Biochemist: The target is cofilin from Schizosaccharomyces pombe: MSFSGVKVSPECLEAFQELKLGKSLRYVVFKMNDTKTEIVVEKKSTDKDFDTFLGDLPEKDCRYAIYDFEFNLGEGVRNKIIFISWSPDVAPIKSKMVYSSSKDTLRRAFTGIGTDIQATDFSEVAYETVLEKVTRK

The starting binder is an antibody Fv, numbered sequentially along each chain: VH: QVQLVQSGAEVKKPGASVKVSCKAFGYTSTHFDYHWVRQAPGQGLEWVGWISASNGNTRYAQKFQGRVTMTRDTSISTAYMELSRLRSDDTAVYYCARPKRAYQRTPASWGQGTMVTVSS VL: DIQMTQSPSSVSASVGDRVTIACQASQYISILLNWYQQRPGKAPQLLIYAASNLESGVPSRFSGSGSGTDFTLTINSLQPEDFATYYCQQLISKTLTFGGGTKLEIK

Backbone model:
Amino acid sequence: MSFSGVKVSPECLEAFQELKLGKSLRYVVFKMNDTKTEIVVEKKSTDKDFDTFLGDLPEKDCRYAIYDFEFNLGEGVRNKIIFISWSPDVAPIKSKMVYSSSKDTLRRAFTGIGTDIQATDFSEVAYETVLEKVTRK
Amino acid sequence: QVQLVQSGAEVKKPGASVKVSCKAFGYTSTHFDYHWVRQAPGQGLEWVGWISASNGNTRYAQKFQGRVTMTRDTSISTAYMELSRLRSDDTAVYYCARPKRAYQRTPASWGQGTMVTVSS
Amino acid sequence: DIQMTQSPSSVSASVGDRVTIACQASQYISILLNWYQQRPGKAPQLLIYAASNLESGVPSRFSGSGSGTDFTLTINSLQPEDFATYYCQQLISKTLTFGGGTKLEIK
Repeated sequence: MSFSGVKVSPECLEAFQELKLGKSLRYVVFKMNDTKTEIVVEKKSTDKDFDTFLGDLPEKDCRYAIYDFEFNLGEGVRNKIIFISWSPDVAPIKSKMVYSSSKDTLRRAFTGIGTDIQATDFSEVAYETVLEKVTRK
Repeated sequence: QVQLVQSGAEVKKPGASVKVSCKAFGYTSTHFDYHWVRQAPGQGLEWVGWISASNGNTRYAQKFQGRVTMTRDTSISTAYMELSRLRSDDTAVYYCARPKRAYQRTPASWGQGTMVTVSS
Repeated sequence: DIQMTQSPSSVSASVGDRVTIACQASQYISILLNWYQQRPGKAPQLLIYAASNLESGVPSRFSGSGSGTDFTLTINSLQPEDFATYYCQQLISKTLTFGGGTKLEIK
């Protein structure tokens, strides 16, 4: 239930729980269905390569994603689930508006996420940029 | 494997301009930033600035603001740095550098360097 | 901007020695610190990224540690080819800053 009237598919929460509680999923990409009435799972992946994940974000359209980001501050390996709202400047205006107005409904379903990222180009989700955001005090 | 090949050495007089090129081989993505870093003889590394290959956005170190212009031509995978109103203390080796992997910012591949000598 | 202070500025050591080089940032930079090796007359080469991750092809005798403001590069069992200058570099800000360098001389 969002301001835009867009619904969240039950599969989105299921994929989030699988990533959060399981040991296999590394990331999930979400998109609007063709009629922009529902947020659905586009892709689930176990691939650890962050570059592979970023390659799944389209250059000219919006997505949401969650990623189980792994890092080490010298105290051992740590993980933090990040939520990404991907809204490239060249995306269709209607798409950007619908994704923006529906973000909170999806995001609020995902409890325990430690870091939110809003990005309009790949520099804002580059490996080192994400690393800085997840390691802020 | 990514390889960066820079243009040849330049000798300039004070007040002139220099344009250094950096051609990338073995890669087709435009999601890399090019960094320019210089090193005066016997001195450390000094960042000059960067340019995004994908959109051409730039950021320059404050001391070069107003004298440096960075451009790129994605059709030939080449970045350029132009430094104007040259002074003798601009004498340095100028390096270009960029990430080896898409979507990273860490300068990992470096060009061979271009010696720019400014003397009267 | 963020200043990077390296110490020592130079060090003399023998083949086989363990050498530690320090780098201090003027403010918090998380683990966003790189180490470079520059041999005389050559371009810099990336050794370590994100404080502790070895770049591909770099010998395991090199290691990095630290977070926040204090970082170290360690070379175990120094070899003749390690004669070089070493630079740290922060990547947290949009402007990059290098340390002043540490020249390693082999006796």

Where does it sit?

Structural biologist: Mostly against helices and loops. I mark binder residues VH or VL and leave cofilin's unprefixed. VH H31 meets E59 and F122, CDR-H3 reaches from D51 to E128, and the VL loops cover L73, L131, E132 and T135. All structures and outcomes here are model predictions, so experiments might show something different.

Biochemist: With that as the reference, what do the replacements VH F32Y and VH D33L do?

Structural biologist: Predicted affinity increases, and this design becomes the reference. Neither CDR-H1 position touches cofilin consistently before or after, so the contacts leave the gain unexplained.

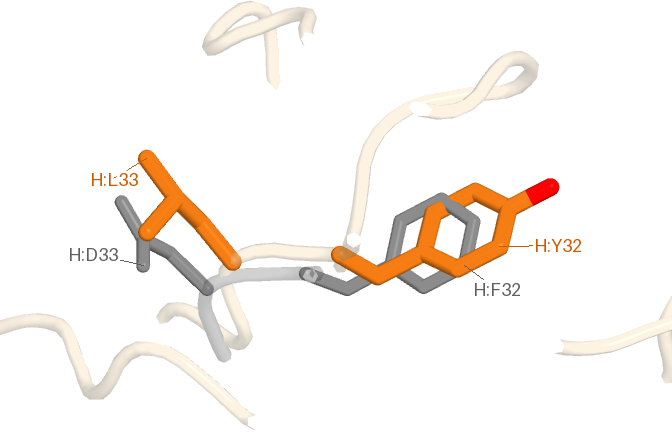
VH F32Y and VH D33L, with old side chains gray and new ones orange; cofilin, otherwise blue, is too distant to appear. Dashes in these pictures mark polar contacts in a single prediction; only those that persist from model to model count as bonds in the text.

Biochemist: And VH H31R with VH P99G?

Structural biologist: The pair is predicted to stabilize the complex and is carried forward. VH R31 gives up histidine's hydrogen bond to E59 and only grazes D51 and G55, while VH 99 makes no lasting contact either way. VH A102 gains a backbone hydrogen bond to D51, and VH R101 trades salt bridges for contact with Y127, so CDR-H3 may be settling differently.

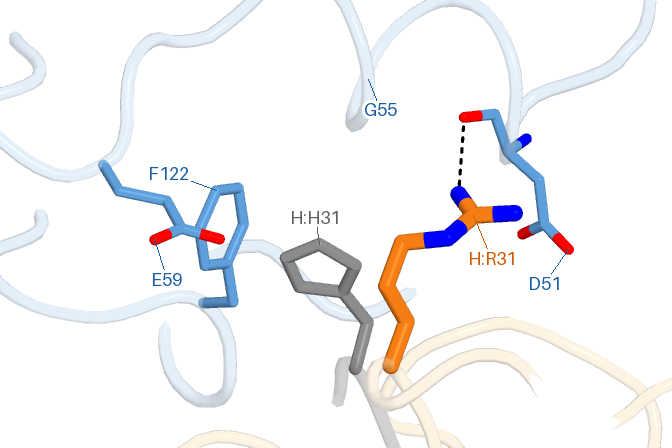
VH H31R with cofilin D51, G55, E59 and F122.

Biochemist: What about VH R31H, VH S52N and VL I31G?

Structural biologist: Predicted affinity is much lower, so the reference stays. VH H31 regains its bond to E59, and VH N52 stays clear of cofilin. In CDR-L1, glycine removes a side chain that rests against L73, L131 and T135, plausibly leaving that largely hydrophobic patch uncovered.

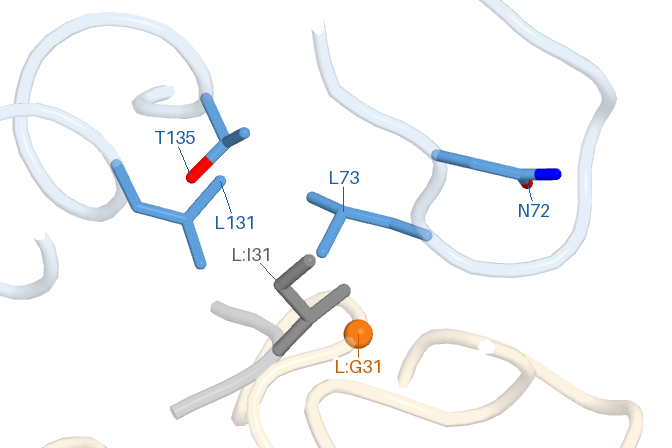
VL I31G with cofilin L73, L131 and T135.

Biochemist: VL S30L with VL L91S?

Structural biologist: They are predicted to destabilize the complex strongly and are dropped. VL L30 exchanges a hydrogen bond to T135 for packing against L73, L131 and T135, but VL S91 in CDR-L3 hardly reaches E128. The binder shifts, and VH T106 loses its hydrogen bonds to E128, which may outweigh the new packing.

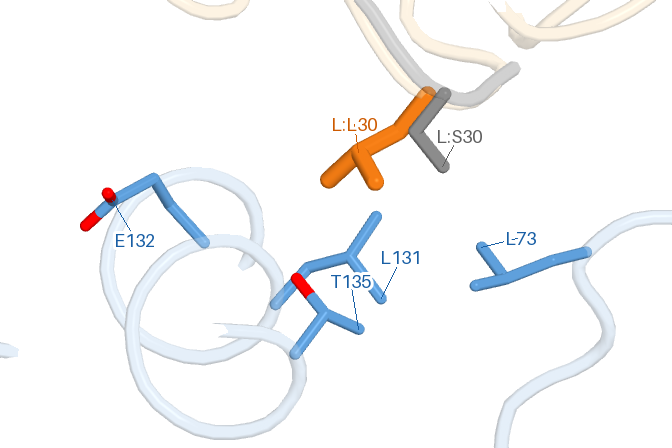
VL S30L with cofilin L73, L131, E132 and T135, the old binder overlaid on the new pose.

Biochemist: VH A102G with VL S30I?

Structural biologist: Predicted affinity is higher, making this the reference. VH G102 keeps the backbone bond to D51 and adds one to the backbone of Y127, perhaps through glycine's flexibility. VL I30 replaces serine's hydrogen bond with packing across L73, L131, E132 and T135. The binder also moves, bringing VH R31 to F122 and the backbone of L57. Either replacement could supply the gain.

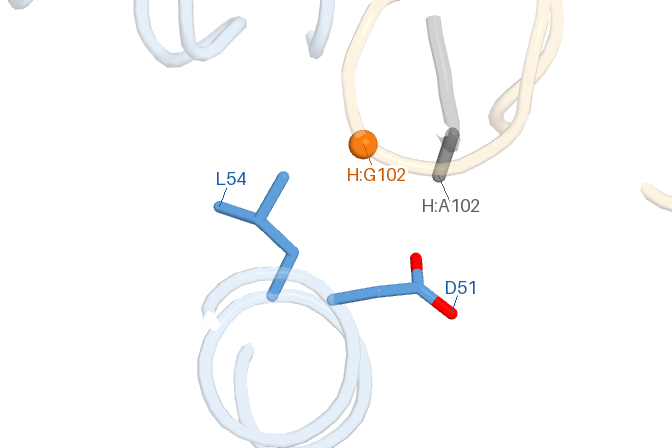
VH A102G with cofilin D51 and L54.

Biochemist: How do VH L33H, VH R105S and VL I31V fare?

Structural biologist: Predicted affinity decreases, and none is kept. VH 33 touches S123 either way. VH S105 hydrogen-bonds to E128 but lacks arginine's bond to T129 and salt bridge with E132. The shorter VL V31 retains L73 and loses L131, again suggesting that reach matters there.

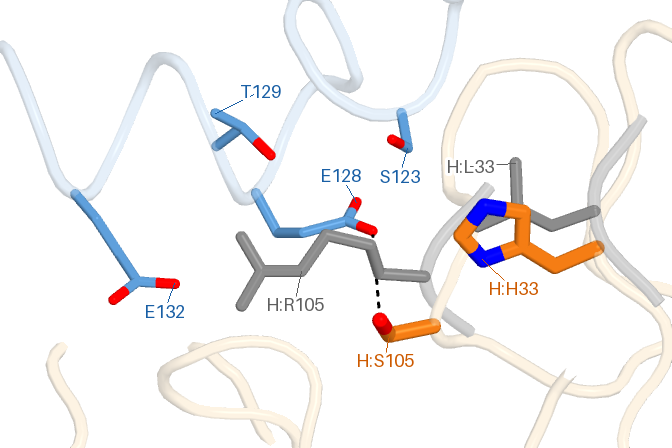
VH R105S and VH L33H with cofilin S123, E128, T129 and E132.

Biochemist: VH R31H together with VH G102A?

Structural biologist: Predicted affinity decreases sharply, so the reference holds. Histidine bonds to E59 but surrenders L57 and F122. Alanine loses the backbone bonds to D51 and Y127. VL I30 is still present, so at least one of these VH positions appears to matter in its own right.

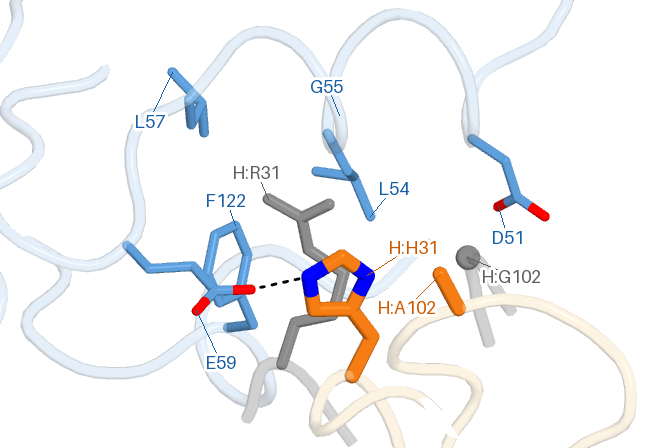
VH R31H and VH G102A with cofilin D51, L54, L57, E59 and F122.

Biochemist: What happens with VH S52Y, VH N57R and VL I30H?

Structural biologist: This design is predicted to destabilize the complex greatly and is set aside. CDR-H2 gains contacts: VH Y52 lies against D121 and F122, and VH R57 forms salt bridges with D89, D121 and E124. However, VL H30 holds only T135, abandoning L73, L131 and E132. Exposed salt bridges compete with water and may not repay that lost packing.

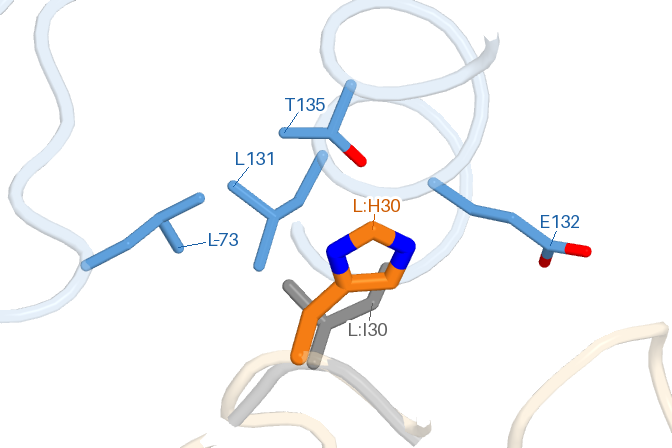
VL I30H with cofilin L73, L131, E132 and T135.

Biochemist: VH W50N and VL Y28D?

Structural biologist: Predicted affinity is about unchanged, and the reference remains. The aromatic rings only brush S123 and L73, respectively, and their replacements make no persistent contact. Both positions seem peripheral.

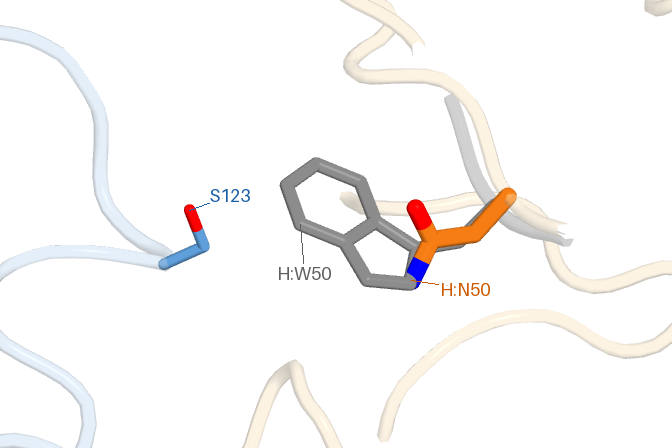
VH W50N with cofilin S123.

Biochemist: VH S54I and VH R101Y?

Structural biologist: Predicted affinity stays roughly level, so neither is adopted. VH I54 turns glancing contacts into packing against E59, V90, D121 and F122. VH Y101 still touches D51 but swaps the salt bridge for a hydrogen bond to the backbone of G55. Gains and losses may cancel, or each may be small.

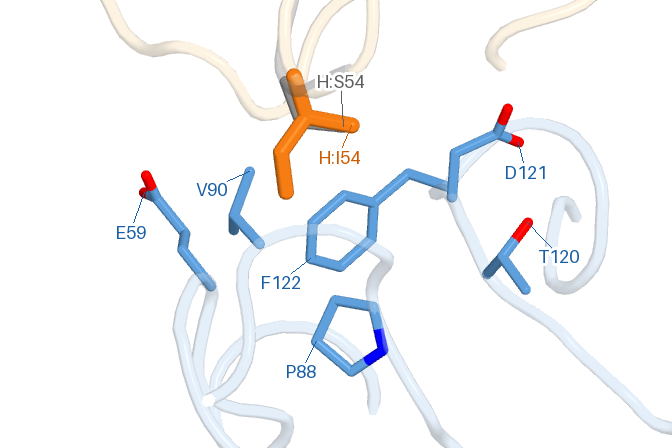
VH S54I with cofilin E59, V90, D121 and F122.

Biochemist: What of VH R101N with VH Y103H?

Structural biologist: There is little change in predicted affinity, and the reference stands. VH H103 lies against Y127 and E128 as tyrosine does. D51 loses its salt bridge to VH 101 and its bond to the VH G102 backbone, suggesting that those contacts are dispensable.

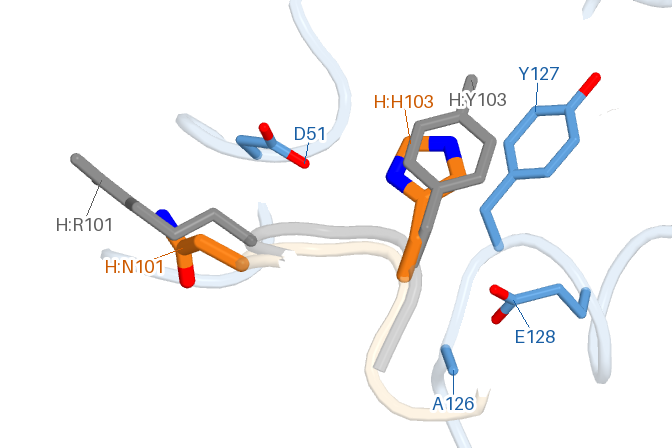
VH Y103H and VH R101N with cofilin D51, Y127 and E128.

Biochemist: VH S52N with VH G102A?

Structural biologist: Predicted affinity is far lower, and the design is discarded. VH N52 gains a hydrogen bond to D121, but VH A102 again loses the backbone bonds to D51 and Y127. Seeing this alongside different replacements points toward alanine as the cause.

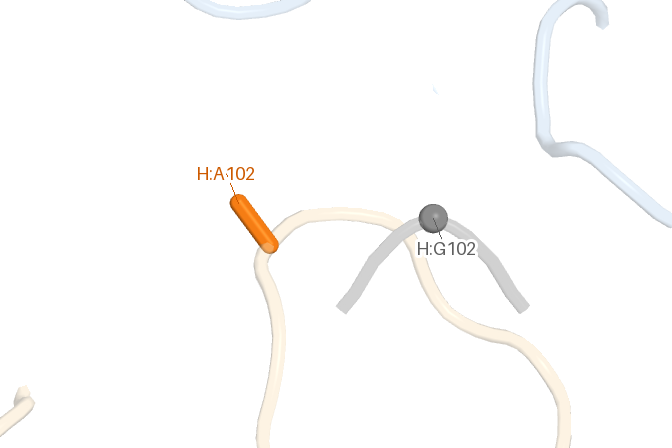
VH G102A, the old binder overlaid on the new pose, with no cofilin residue near enough to draw.

Biochemist: And VH G102H with VH Q104R?

Structural biologist: They are predicted to destabilize the complex and are not retained. Histidine preserves glycine's backbone bonds while adding packing against D49, F50 and D51. Arginine, replacing a loosely engaged glutamine, forms a salt bridge with D51 and touches L54. These contacts do not explain the decline, though bonds lost elsewhere, from VH R31 to L57 and VH N55 to D121, might.

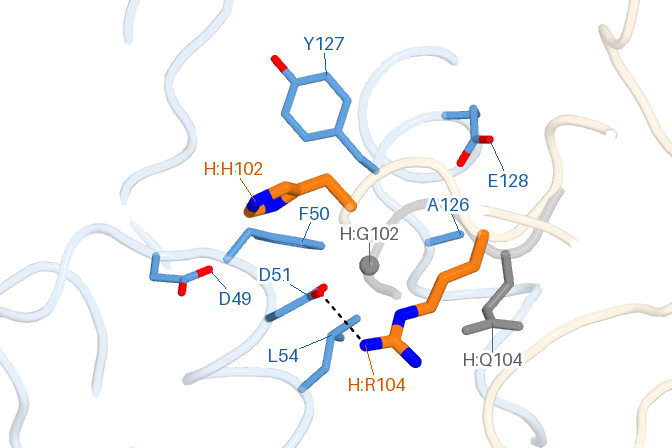
VH G102H and VH Q104R with cofilin D49, F50, D51, L54 and Y127.

Biochemist: VH Y34I, VH S52N and VH R105F?

Structural biologist: Predicted affinity increases slightly, and this becomes the reference. VH 34 stays off the interface, while VH N52 now meets F122. VH F105 sacrifices arginine's links to T129 and E132, instead lying across S123, A126 and E128 and bonding to E128 through its backbone, as VH Q104 now does. The ring may suit this stretch, but its contribution is not isolated.

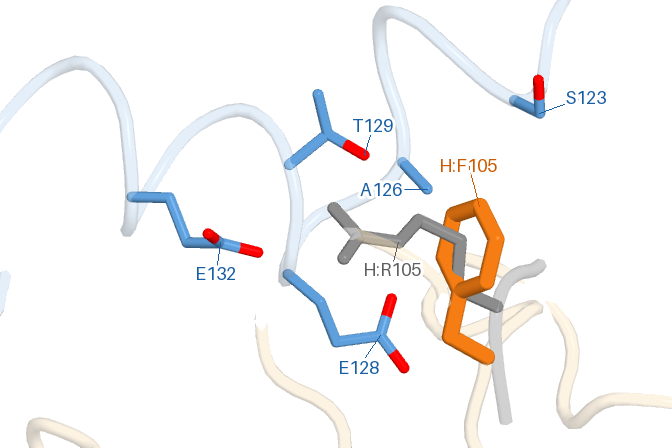
VH R105F with cofilin S123, A126, E128, T129 and E132.

Biochemist: VH R31E with VH T106Y?

Structural biologist: Predicted affinity decreases steeply, leaving the reference in place. VH E31 trades the bond to L57 for one to the backbone of F122, but puts a negative charge beside D121. VH Y106 loses threonine's hydrogen bonds to E128. Repulsion, lost bonding or both could be responsible.

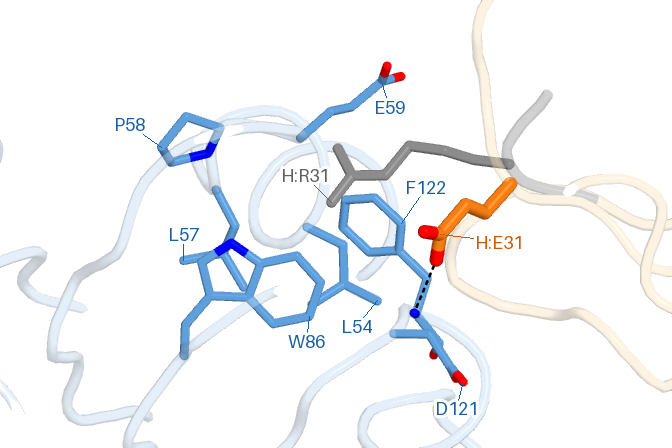
VH R31E with cofilin L57, E59, D121 and F122.

Biochemist: Which design is best overall?

Structural biologist: The one carrying VH H31R, F32Y, D33L, Y34I, S52N, P99G, A102G and R105F, plus VL S30I. Its modelled interface is confident, and its predicted affinity is far higher than at the start: VH: QVQLVQSGAEVKKPGASVKVSCKAFGYTSTRYLIHWVRQAPGQGLEWVGWINASNGNTRYAQKFQGRVTMTRDTSISTAYMELSRLRSDDTAVYYCARGKRGYQFTPASWGQGTMVTVSS VL: DIQMTQSPSSVSASVGDRVTIACQASQYIIILLNWYQQRPGKAPQLLIYAASNLESGVPSRFSGSGSGTDFTLTINSLQPEDFATYYCQQLISKTLTFGGGTKLEIK

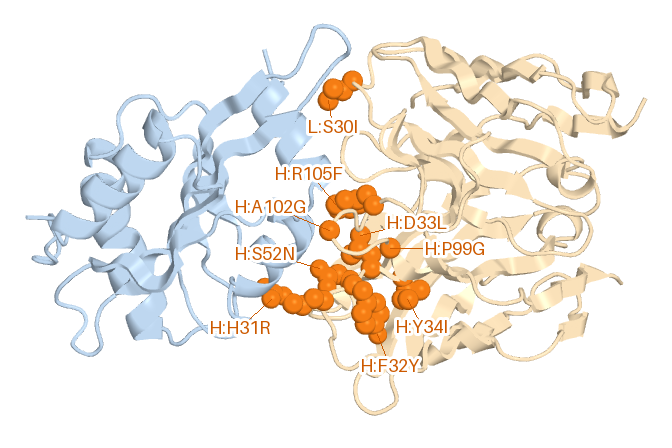
The final complex, with cofilin pale blue, the binder pale orange and the changed side chains as orange spheres.

Biochemist: What does this cofilin surface want from a binder?

Structural biologist: The predictions favor a CDR-H3 that hydrogen-bonds through its backbone to Y127 and E128, with glycine at VH 102, threonine at VH 106 and, more tentatively, phenylalanine at VH 105. They also favor isoleucines at VL 30 and 31 over L73 and L131, leucine at VL 91 against E128, and arginine at VH 31 reaching L57, E59 and F122. VH 50, 54, 101 and 103 and VL 28 appear more tolerant.

Because the replacements come in groups, each preference is an inference. On that basis, the predictions argue against alanine at VH 102, an acid at VH 31, a bulky ring at VH 106, and smaller or more polar side chains at VL 30, 31 and 91. Although the site is acidic, they favor preserving backbone bonds and hydrophobic cover over adding salt bridges.